# Side-chain swaps in a nanobody against a DUF4440 protein

The target was a DUF4440 domain-containing protein from Psychromicrobium lacuslunae, and the sequence used may be just one domain of it.

Target: MSAVVERFLSAFVSGTEAAQRAELLREVLLPEAIIVRTCGQQPAIYSVEEFIAPRIELLSSGRFENFREWLVSSQIEVFGDIAQAWCRYSKSWTEAGEEHLEHGMKTVHLIRTGDEWRISAMAWDDERSGLKIPDFQPRDPAIA

The site combined helical residues (including E6, R7, S10, R21 and L24), a strand running from R68 through W70 to I76, and nearby positions such as N66, S92, E99 and L101.

The binder was a 112-residue nanobody (VHH), numbered sequentially along its chain rather than by an antibody scheme.

Starting design: EVQLVESGGGLVQAGGSLRLSCVASGITLENNLNAWYRQPPGNERDWVATIIGKIIDYADSVKGRFTVSRDNAKNTLYLQMNSLEPEDTATYYCWDNENVIWGQGTLVTVSS

Modelled complex:
């Protein structure tokens, strides 16, 4: 399950490879998946291609150097062919000669189709003034 | 043939130190995002440390005790672990983002 989220996050790389890496997004997202960004603003709701196209443009623009994202931790609940993941992630890049390192949370809904798990929905928000990632502690296997 | 191979795990007393190595073959680690993760027994994989270019970041639980580094001439990622605690007991994995590949893991056991 975390492998799907890890593959999703690995797709966000800056440079000439941005468009090719975006194929990983199409592999892990259902075609009808809904992606939502909040990040301190009105929710922006995307279809898969509405999410991908502007990110390819931005990441291939030369504005960001060494853009990368990675999974920090996840809490995953599975029942039959449905799952949810509560994920802490990080991202870094260089812009105008300045280094950036930011952290955020993603909520991810997954369904199994055939032998594969794919993302049916996700939303994310990032740390900002007045919003800190909750203390993420390991816990016993239990229904959250 | 592309692979990452971790080594250096073992049994160590609390307060002790270990140095883990991750040797890459078939790929070059320089300029990649590389990371260490660990999987405690019966739990999900947790992030430990990331290195990409000049950026290095650590999980709060290991800051000040663990140091990630990379030797590009040897194509090897390292994790120096000091002041080990029983909570550090886990299988440690290295990760290469550009090739979407994990190592097989090396077990670290910290006894009290």
């Amino acid at each position: 399950m975390s492998a799907v989220v890890e593959r999703f996050l690995s797709a966000f790389v800056s440079g000439t490879e941005a468009a090719q890496r975006a194929e990983l997004l199409r592999e892990v997202l259902l075609p009808e998946a809904i992606i939502v960004r909040t990040c301190g603003q009105q929710p922006a709701i995307y279809s898969v291609e509405e999410f991908i196209a502007p990110r390819i443009e931005l990441l291939s623009s030369g504005r960001f150097e060494n853009f990368r994202e990675w999974l920090v931790s996840s809490q995953i609940e599975v029942f039959g062919d449905i799952a949810q993941a509560w994920c802490r992630y990080s991202k870094s890049w260089t812009e105008a000669g300045e280094e950036h390192l930011e952290h955020g949370m993603k909520t991810v809904h997954l369904i199994r189709t055939g032998d594969e798990w794919r993302i049916s929905a996700m939303a994310w928000d990032d740390e900002r003034s007045g919003l800190k990632i909750p203390d993420f502690q390991p816990r016993d296997p239990a229904i959250a | 043939e592309v692979q990452l191979v971790e080594s250096g795990g073992g049994l160590v007393q609390a307060g002790g130190s270990l140095r883990l190595s991750c040797v890459a073959s078939g790929i070059t680690l320089e300029n990649n995002l590389n990371a260490w993760y660990r999987q405690p027994p019966g739990n999900e994989r947790d992030w430990v440390a990331t290195i990409i270019g000049k950026i290095i970041d650590y999980a709060d639980s290991v800051k000040g005790r663990f140091t990630v580094s990379r030797d590009n001439a040897k194509n090897t990622l390292y994790l120096q672990m000091n002041s080990l605690e029983p909570e550090d007991t886990a299988t440690y994995y290295c990760w290469d983002n550009e090739n979407v590949i994990w190592g097989q893991g090396t077990l670290v056991t910290v006894s009290s």

Every structure here, and every gain, loss or tie, came from computation rather than measurement. Each mutant was compared with the parent sequence, meaning the best design up to that point. All swaps were in the nanobody.

## D57L + N97P

D57 in CDR2 rested against the target's L101, while N97 in CDR3 touched target S10 and made a backbone hydrogen bond to R21. Replacing them with leucine and proline gave a large predicted loss, with no reliable pose. Proline restricts the backbone and may have distorted CDR3, but neither swap was tested alone.

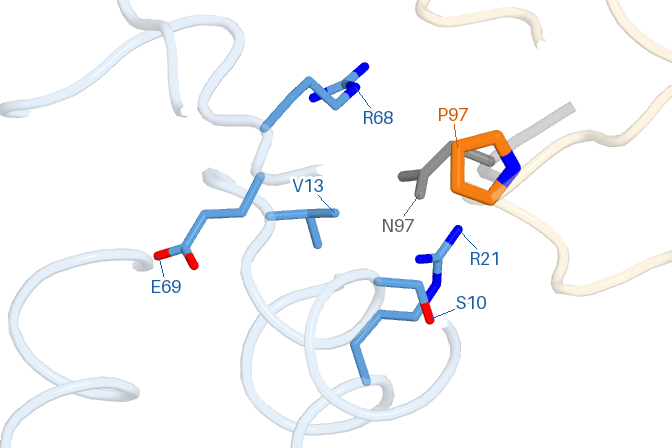
N97P near target S10, R21 and R68, with the old side chain in gray, the new one in orange and target residues in blue. The close-ups each come from a single predicted structure, whose polar contacts are dashed; the text counts only contacts that most of the models share.

## E98Q

E98 in CDR3 formed a salt bridge with the target's R68 and a backbone hydrogen bond to its R21. The glutamine mutant ranked far worse and could not be placed with confidence. Glutamine keeps nearly the same shape without the charge, which suggested that the charge mattered beside these arginines.

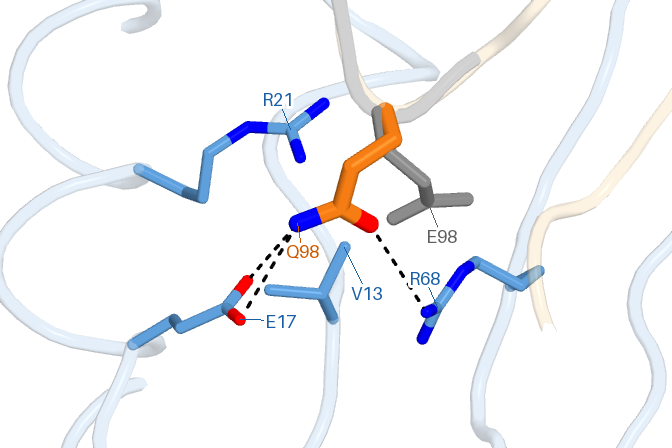
E98Q beside target E17, R21 and R68.

## L33N + I52L

L33 in CDR1 lay against target R68 and W70, and I52 in CDR2 against N66 and R68. With asparagine and leucine there, the nanobody was expected to be a much weaker binder, and its position became uncertain. Polar asparagine may have covered the tryptophan poorly, though the altered branching at 52 could also have contributed.

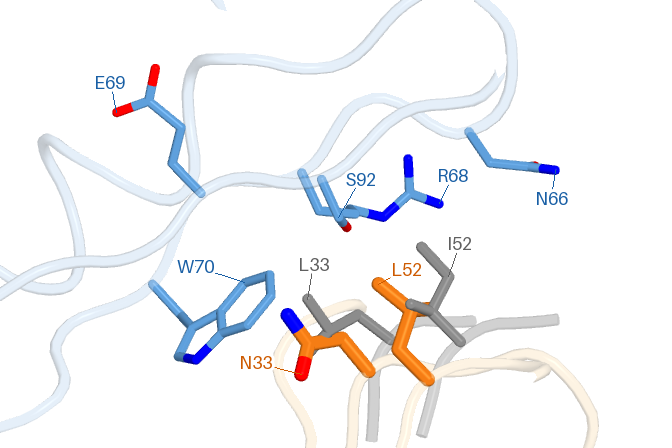
L33N + I52L with target N66, R68 and W70.

## N97Q + E98L

This mutant lengthened N97, the neighbor of target S10 and R21, and put leucine in place of E98, the salt-bridge partner of target R68. It ranked far worse, leaving no dependable complex to inspect. Losing the acid was a plausible cause, given the E98Q result.

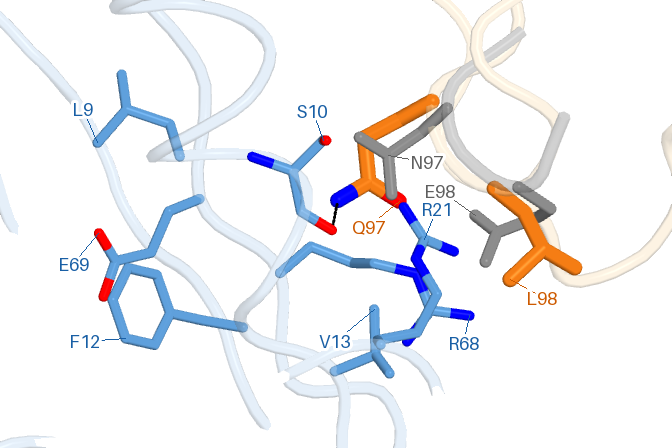
N97Q + E98L among target S10, R21, R68 and E69.

## L33N + I55F

Here L33, on target R68 and W70, became asparagine, and CDR2's I55, on target S92 and E99, became phenylalanine. The predicted loss was large, and no convincing pose emerged. A second poor result with L33N cast suspicion on that swap, without clearing the bulky ring at 55.

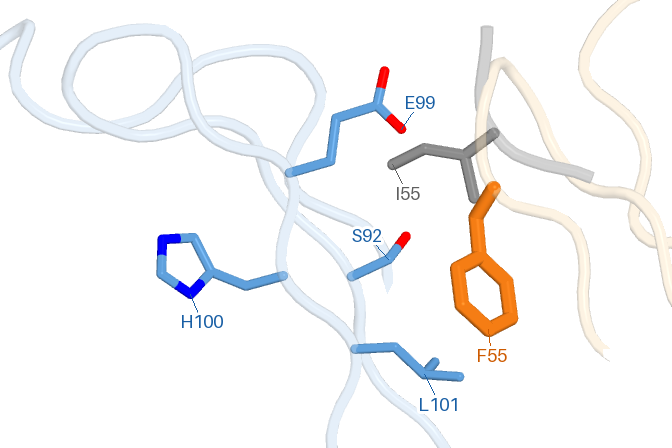
I55F next to target S92, E99 and L101.

## T50M + E98F

T50 in CDR2 touched and hydrogen-bonded to the target's W70, while E98 paired with its R68. The methionine and phenylalanine mutant was expected to be a far weaker binder and had no trustworthy placement. Both swaps removed a polar group with a partner, so either could have been responsible.

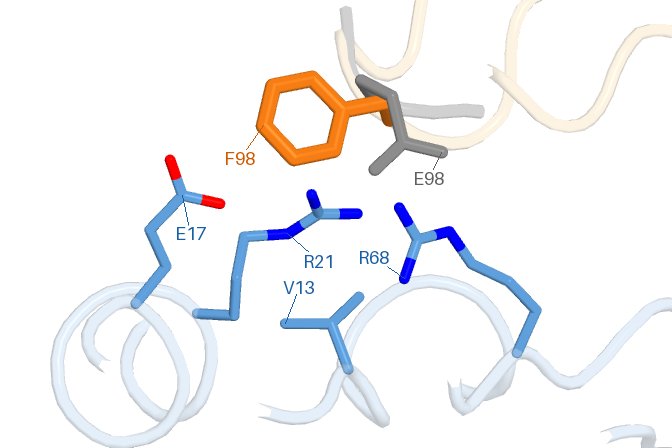
E98F near target V13, R21 and R68.

## L33F

Phenylalanine alone replaced the leucine lying against target R68 and W70. This mutant ranked far worse than the parent sequence, which was still the starting design. Aromatic rings often pair well with arginine and tryptophan, and without a credible pose there were no contacts to explain the loss.

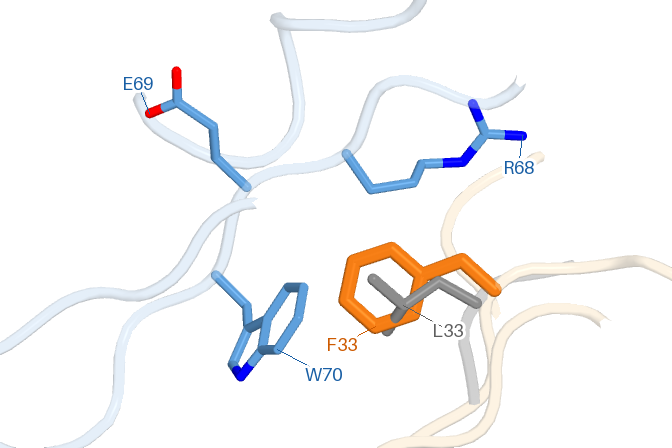
L33F alongside target R68, E69 and W70.

## N97Q

N97, which met target S10 and R21, gained one methylene group. The result was a predicted loss. Q97 kept both contacts and added a hydrogen bond to the backbone of target E69, while the nanobody's K54 stopped packing against target E99. The new bond evidently did not guarantee a gain, and the contacts offered no clear cause.

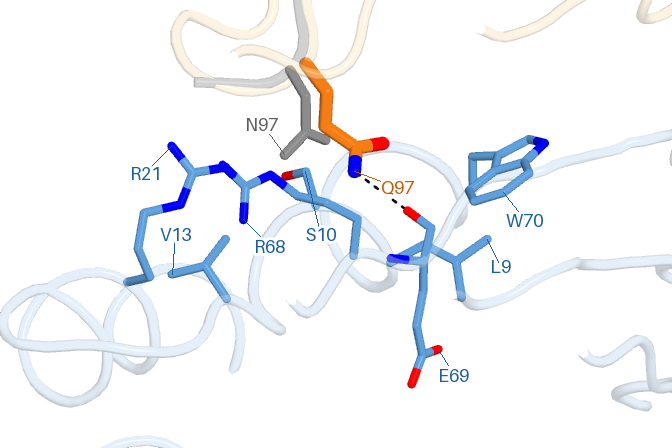
N97Q with target S10, R21 and E69.

## N97Q + V100I

The same swap beside target S10 and R21 was combined with isoleucine at V100, a CDR3 residue that only grazed target R7, S10 and R21. The pair ranked far better and became the parent sequence.

Q97 again reached the backbone of target E69, and I100 settled against target R7 and L24, although framework residue W102 lost contact with target E6. Since N97Q alone had ranked worse, V100I made the difference, at least alongside Q97. Its extra carbon probably filled space against the leucine and the aliphatic stem of the arginine.

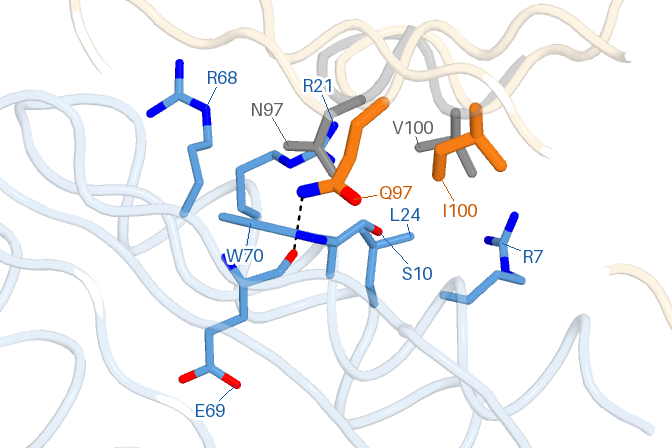
N97Q + V100I against target R7, S10, L24 and E69.

## I55T + D57A

Two CDR2 residues shrank: I55, which touched target S92 and E99, and D57, which touched target L101. This mutant was expected to be a stronger binder, and both swaps were carried forward. T55 made only marginal contact, A57 still met L101, and the nanobody's I52 picked up packing against target N66. Removing a charge from beside a leucine may have lowered the cost of shedding water, though this pair alone could not establish that.

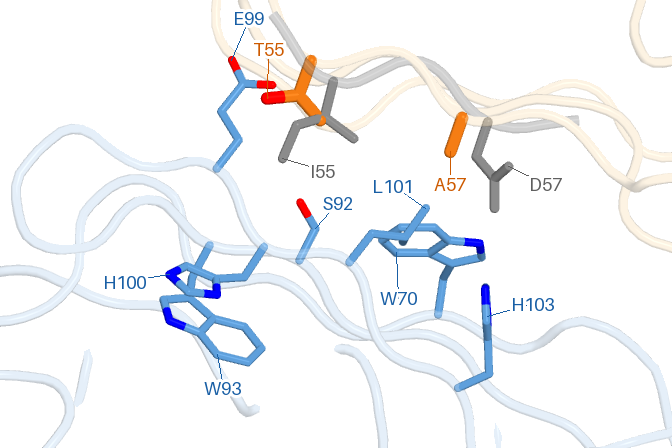
I55T + D57A near target S92, E99 and L101.

## A57F + Q97L

A57, on target L101, became phenylalanine, and Q97, which touched target S10 and bonded to the E69 backbone, became leucine. The mutant ranked worse. F57 spread across target W70, S92 and L101, and nanobody T55 gained a hydrogen bond to target E99. L97 lay against target S10 and R68 but lost the E69 bond. That loss may have outweighed the added packing, or the ring may have fitted poorly.

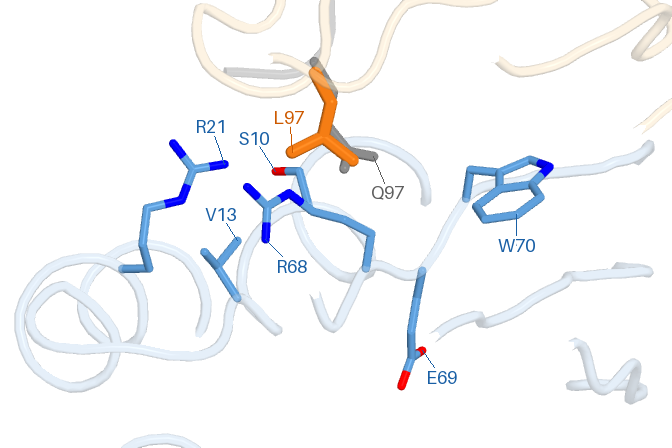
Q97L beside target S10, R68 and E69.

## L33I + I52A

L33 contacted target R68 and W70, and I52 now touched N66, R68 and W70. Isoleucine and alanine at these positions brought a large predicted loss.

I33 kept its partners, but A52 retained only W70, and the nanobody shifted. Its framework residue W47 lost both its packing on target W70 and its backbone hydrogen bond with V72, and Q97 left target S10. New contacts, including backbone bonds from nanobody N31 and W47 to target R68 and Q137 respectively, apparently did not compensate. Either swap could have unsettled the fit.

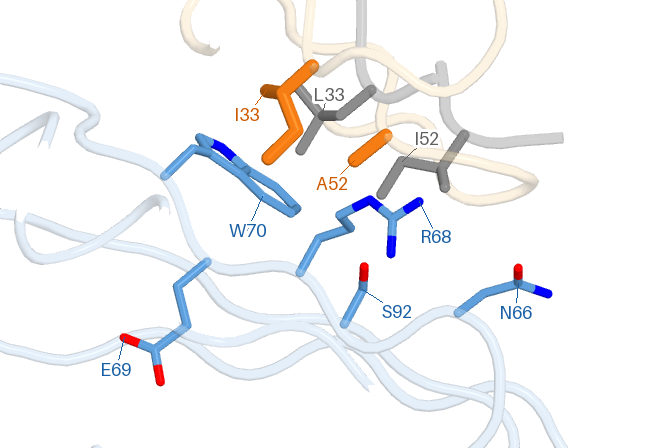
L33I + I52A around target N66, R68 and W70.

## T55I

T55, which scarcely reached target S92 and E99, was returned to isoleucine. The ranking was essentially unchanged, so threonine stayed. I55 regained its packing on both residues, while nanobody I52 lost its packing on target N66. The tie suggested that D57A had supplied most of the earlier gain from I55T + D57A.

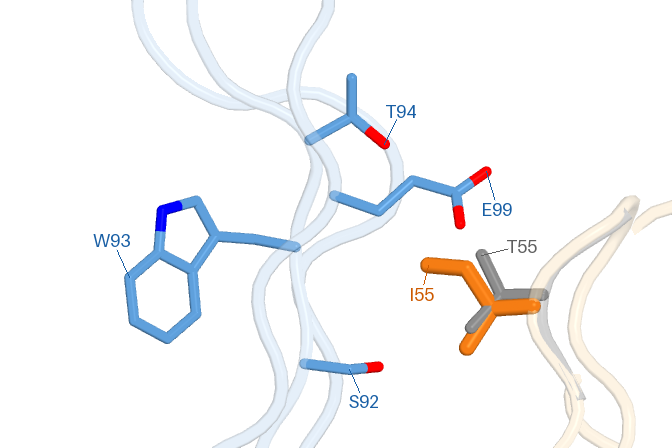
T55I with target S92 and E99.

## L33F

The leucine on target R68 and W70 was again swapped for phenylalanine, now in a parent sequence carrying T55, A57, Q97 and I100. It gave a predicted gain and was kept.

F33 lay against the same residues, while nanobody T50 lost its hydrogen bond and packing with target W70, and A57 moved off target L101. The ring may have covered R68 and W70 better, but it had ranked far worse in the starting design. Any benefit therefore seemed to depend on the intervening swaps, in a way the contacts did not explain.

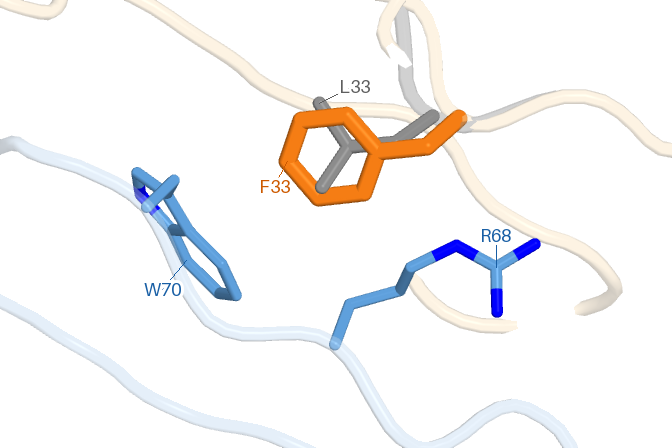
L33F against target R68 and W70.

## Q97K

By now Q97 touched target S10 and had hydrogen bonds with R21, R68 and the E69 backbone. With lysine there, the nanobody was expected to be a much weaker binder, and no pose was convincing. A positive charge near the target's R21 and R68 was probably repelled, and lysine could not reproduce the amide's bonding.

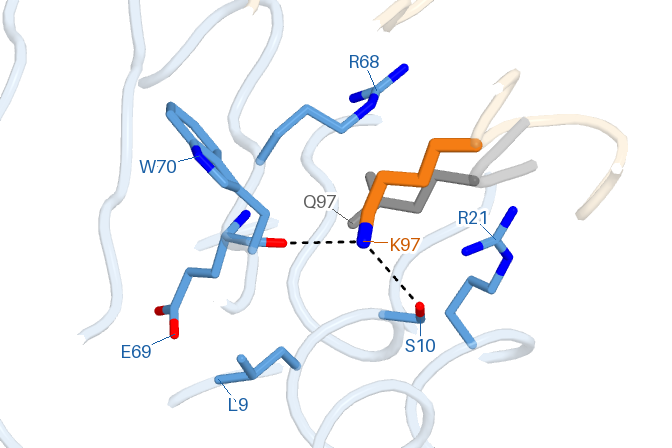
Q97K among target S10, R21, R68 and E69.

## I52V

I52, resting on target N66 and R68, was shortened to valine. The mutant ranked about level with the parent sequence, which kept isoleucine. V52 held on to R68 but no longer reached N66, suggesting that the N66 contact contributed little.

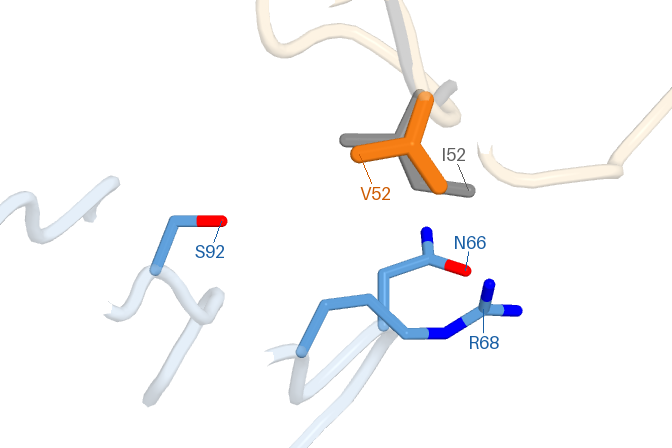
I52V near target N66 and R68.

## F33W + T55N

F33, on target R68 and W70, grew to tryptophan, and T55, which just brushed target E99, became asparagine. This pair ranked far worse. W33 added contact with target E69, N55 remained peripheral, and the pose moved: nanobody T50 returned to target W70, while I100 lost target R7. The larger ring may have displaced the nanobody, although T55N was never tested separately.

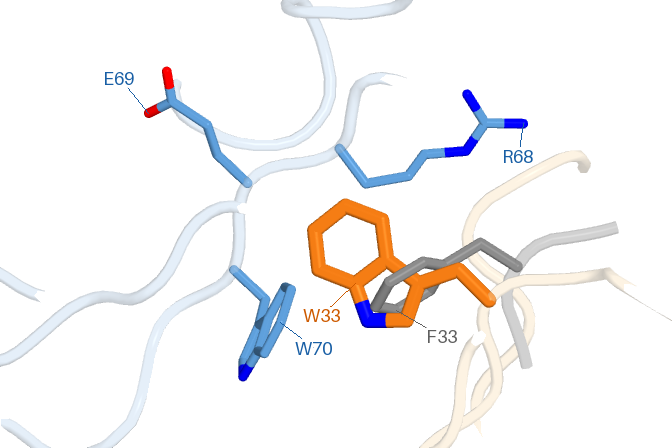
F33W with target R68, E69 and W70.

## The final design and what the target wants

The best design carried L33F + I55T + D57A + N97Q + V100I. It ranked far better than the start and had a confidently modelled interface.

Final design: EVQLVESGGGLVQAGGSLRLSCVASGITLENNFNAWYRQPPGNERDWVATIIGKTIAYADSVKGRFTVSRDNAKNTLYLQMNSLEPEDTATYYCWDQENIIWGQGTLVTVSS

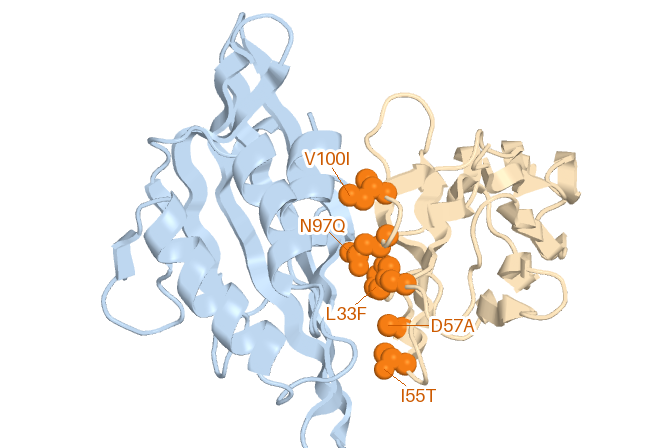
The whole final complex, with the target in pale blue, the nanobody in pale orange and side chains that differ from the start as orange spheres.

The predictions favored a binder built around the target's R68 and W70. Nanobody position 98 needed its negative charge opposite R68, as every mutant lacking that glutamate ranked far worse. Position 33 suited a hydrophobic side chain, with phenylalanine preferred only in the later background, and 52 accepted isoleucine or valine. In the framework, Y37 and W47 hydrogen-bonded to the target backbone at L71 and V72, while E44 and W102 touched target I76 and E6. None of those framework residues was varied.

Against the target's helices, the predictions favored isoleucine at nanobody position 100, reaching R7, S10 and L24, in combination with glutamine at 97. Near target L101, alanine appeared preferable to aspartate at 57, while 55 took threonine or isoleucine about equally well.

They argued against removing the charge at 98 or adding a positive one at 97 and, less firmly, against asparagine or tryptophan at 33. Extra contacts alone were a poor guide, and a swap's predicted value could reverse once other positions had changed.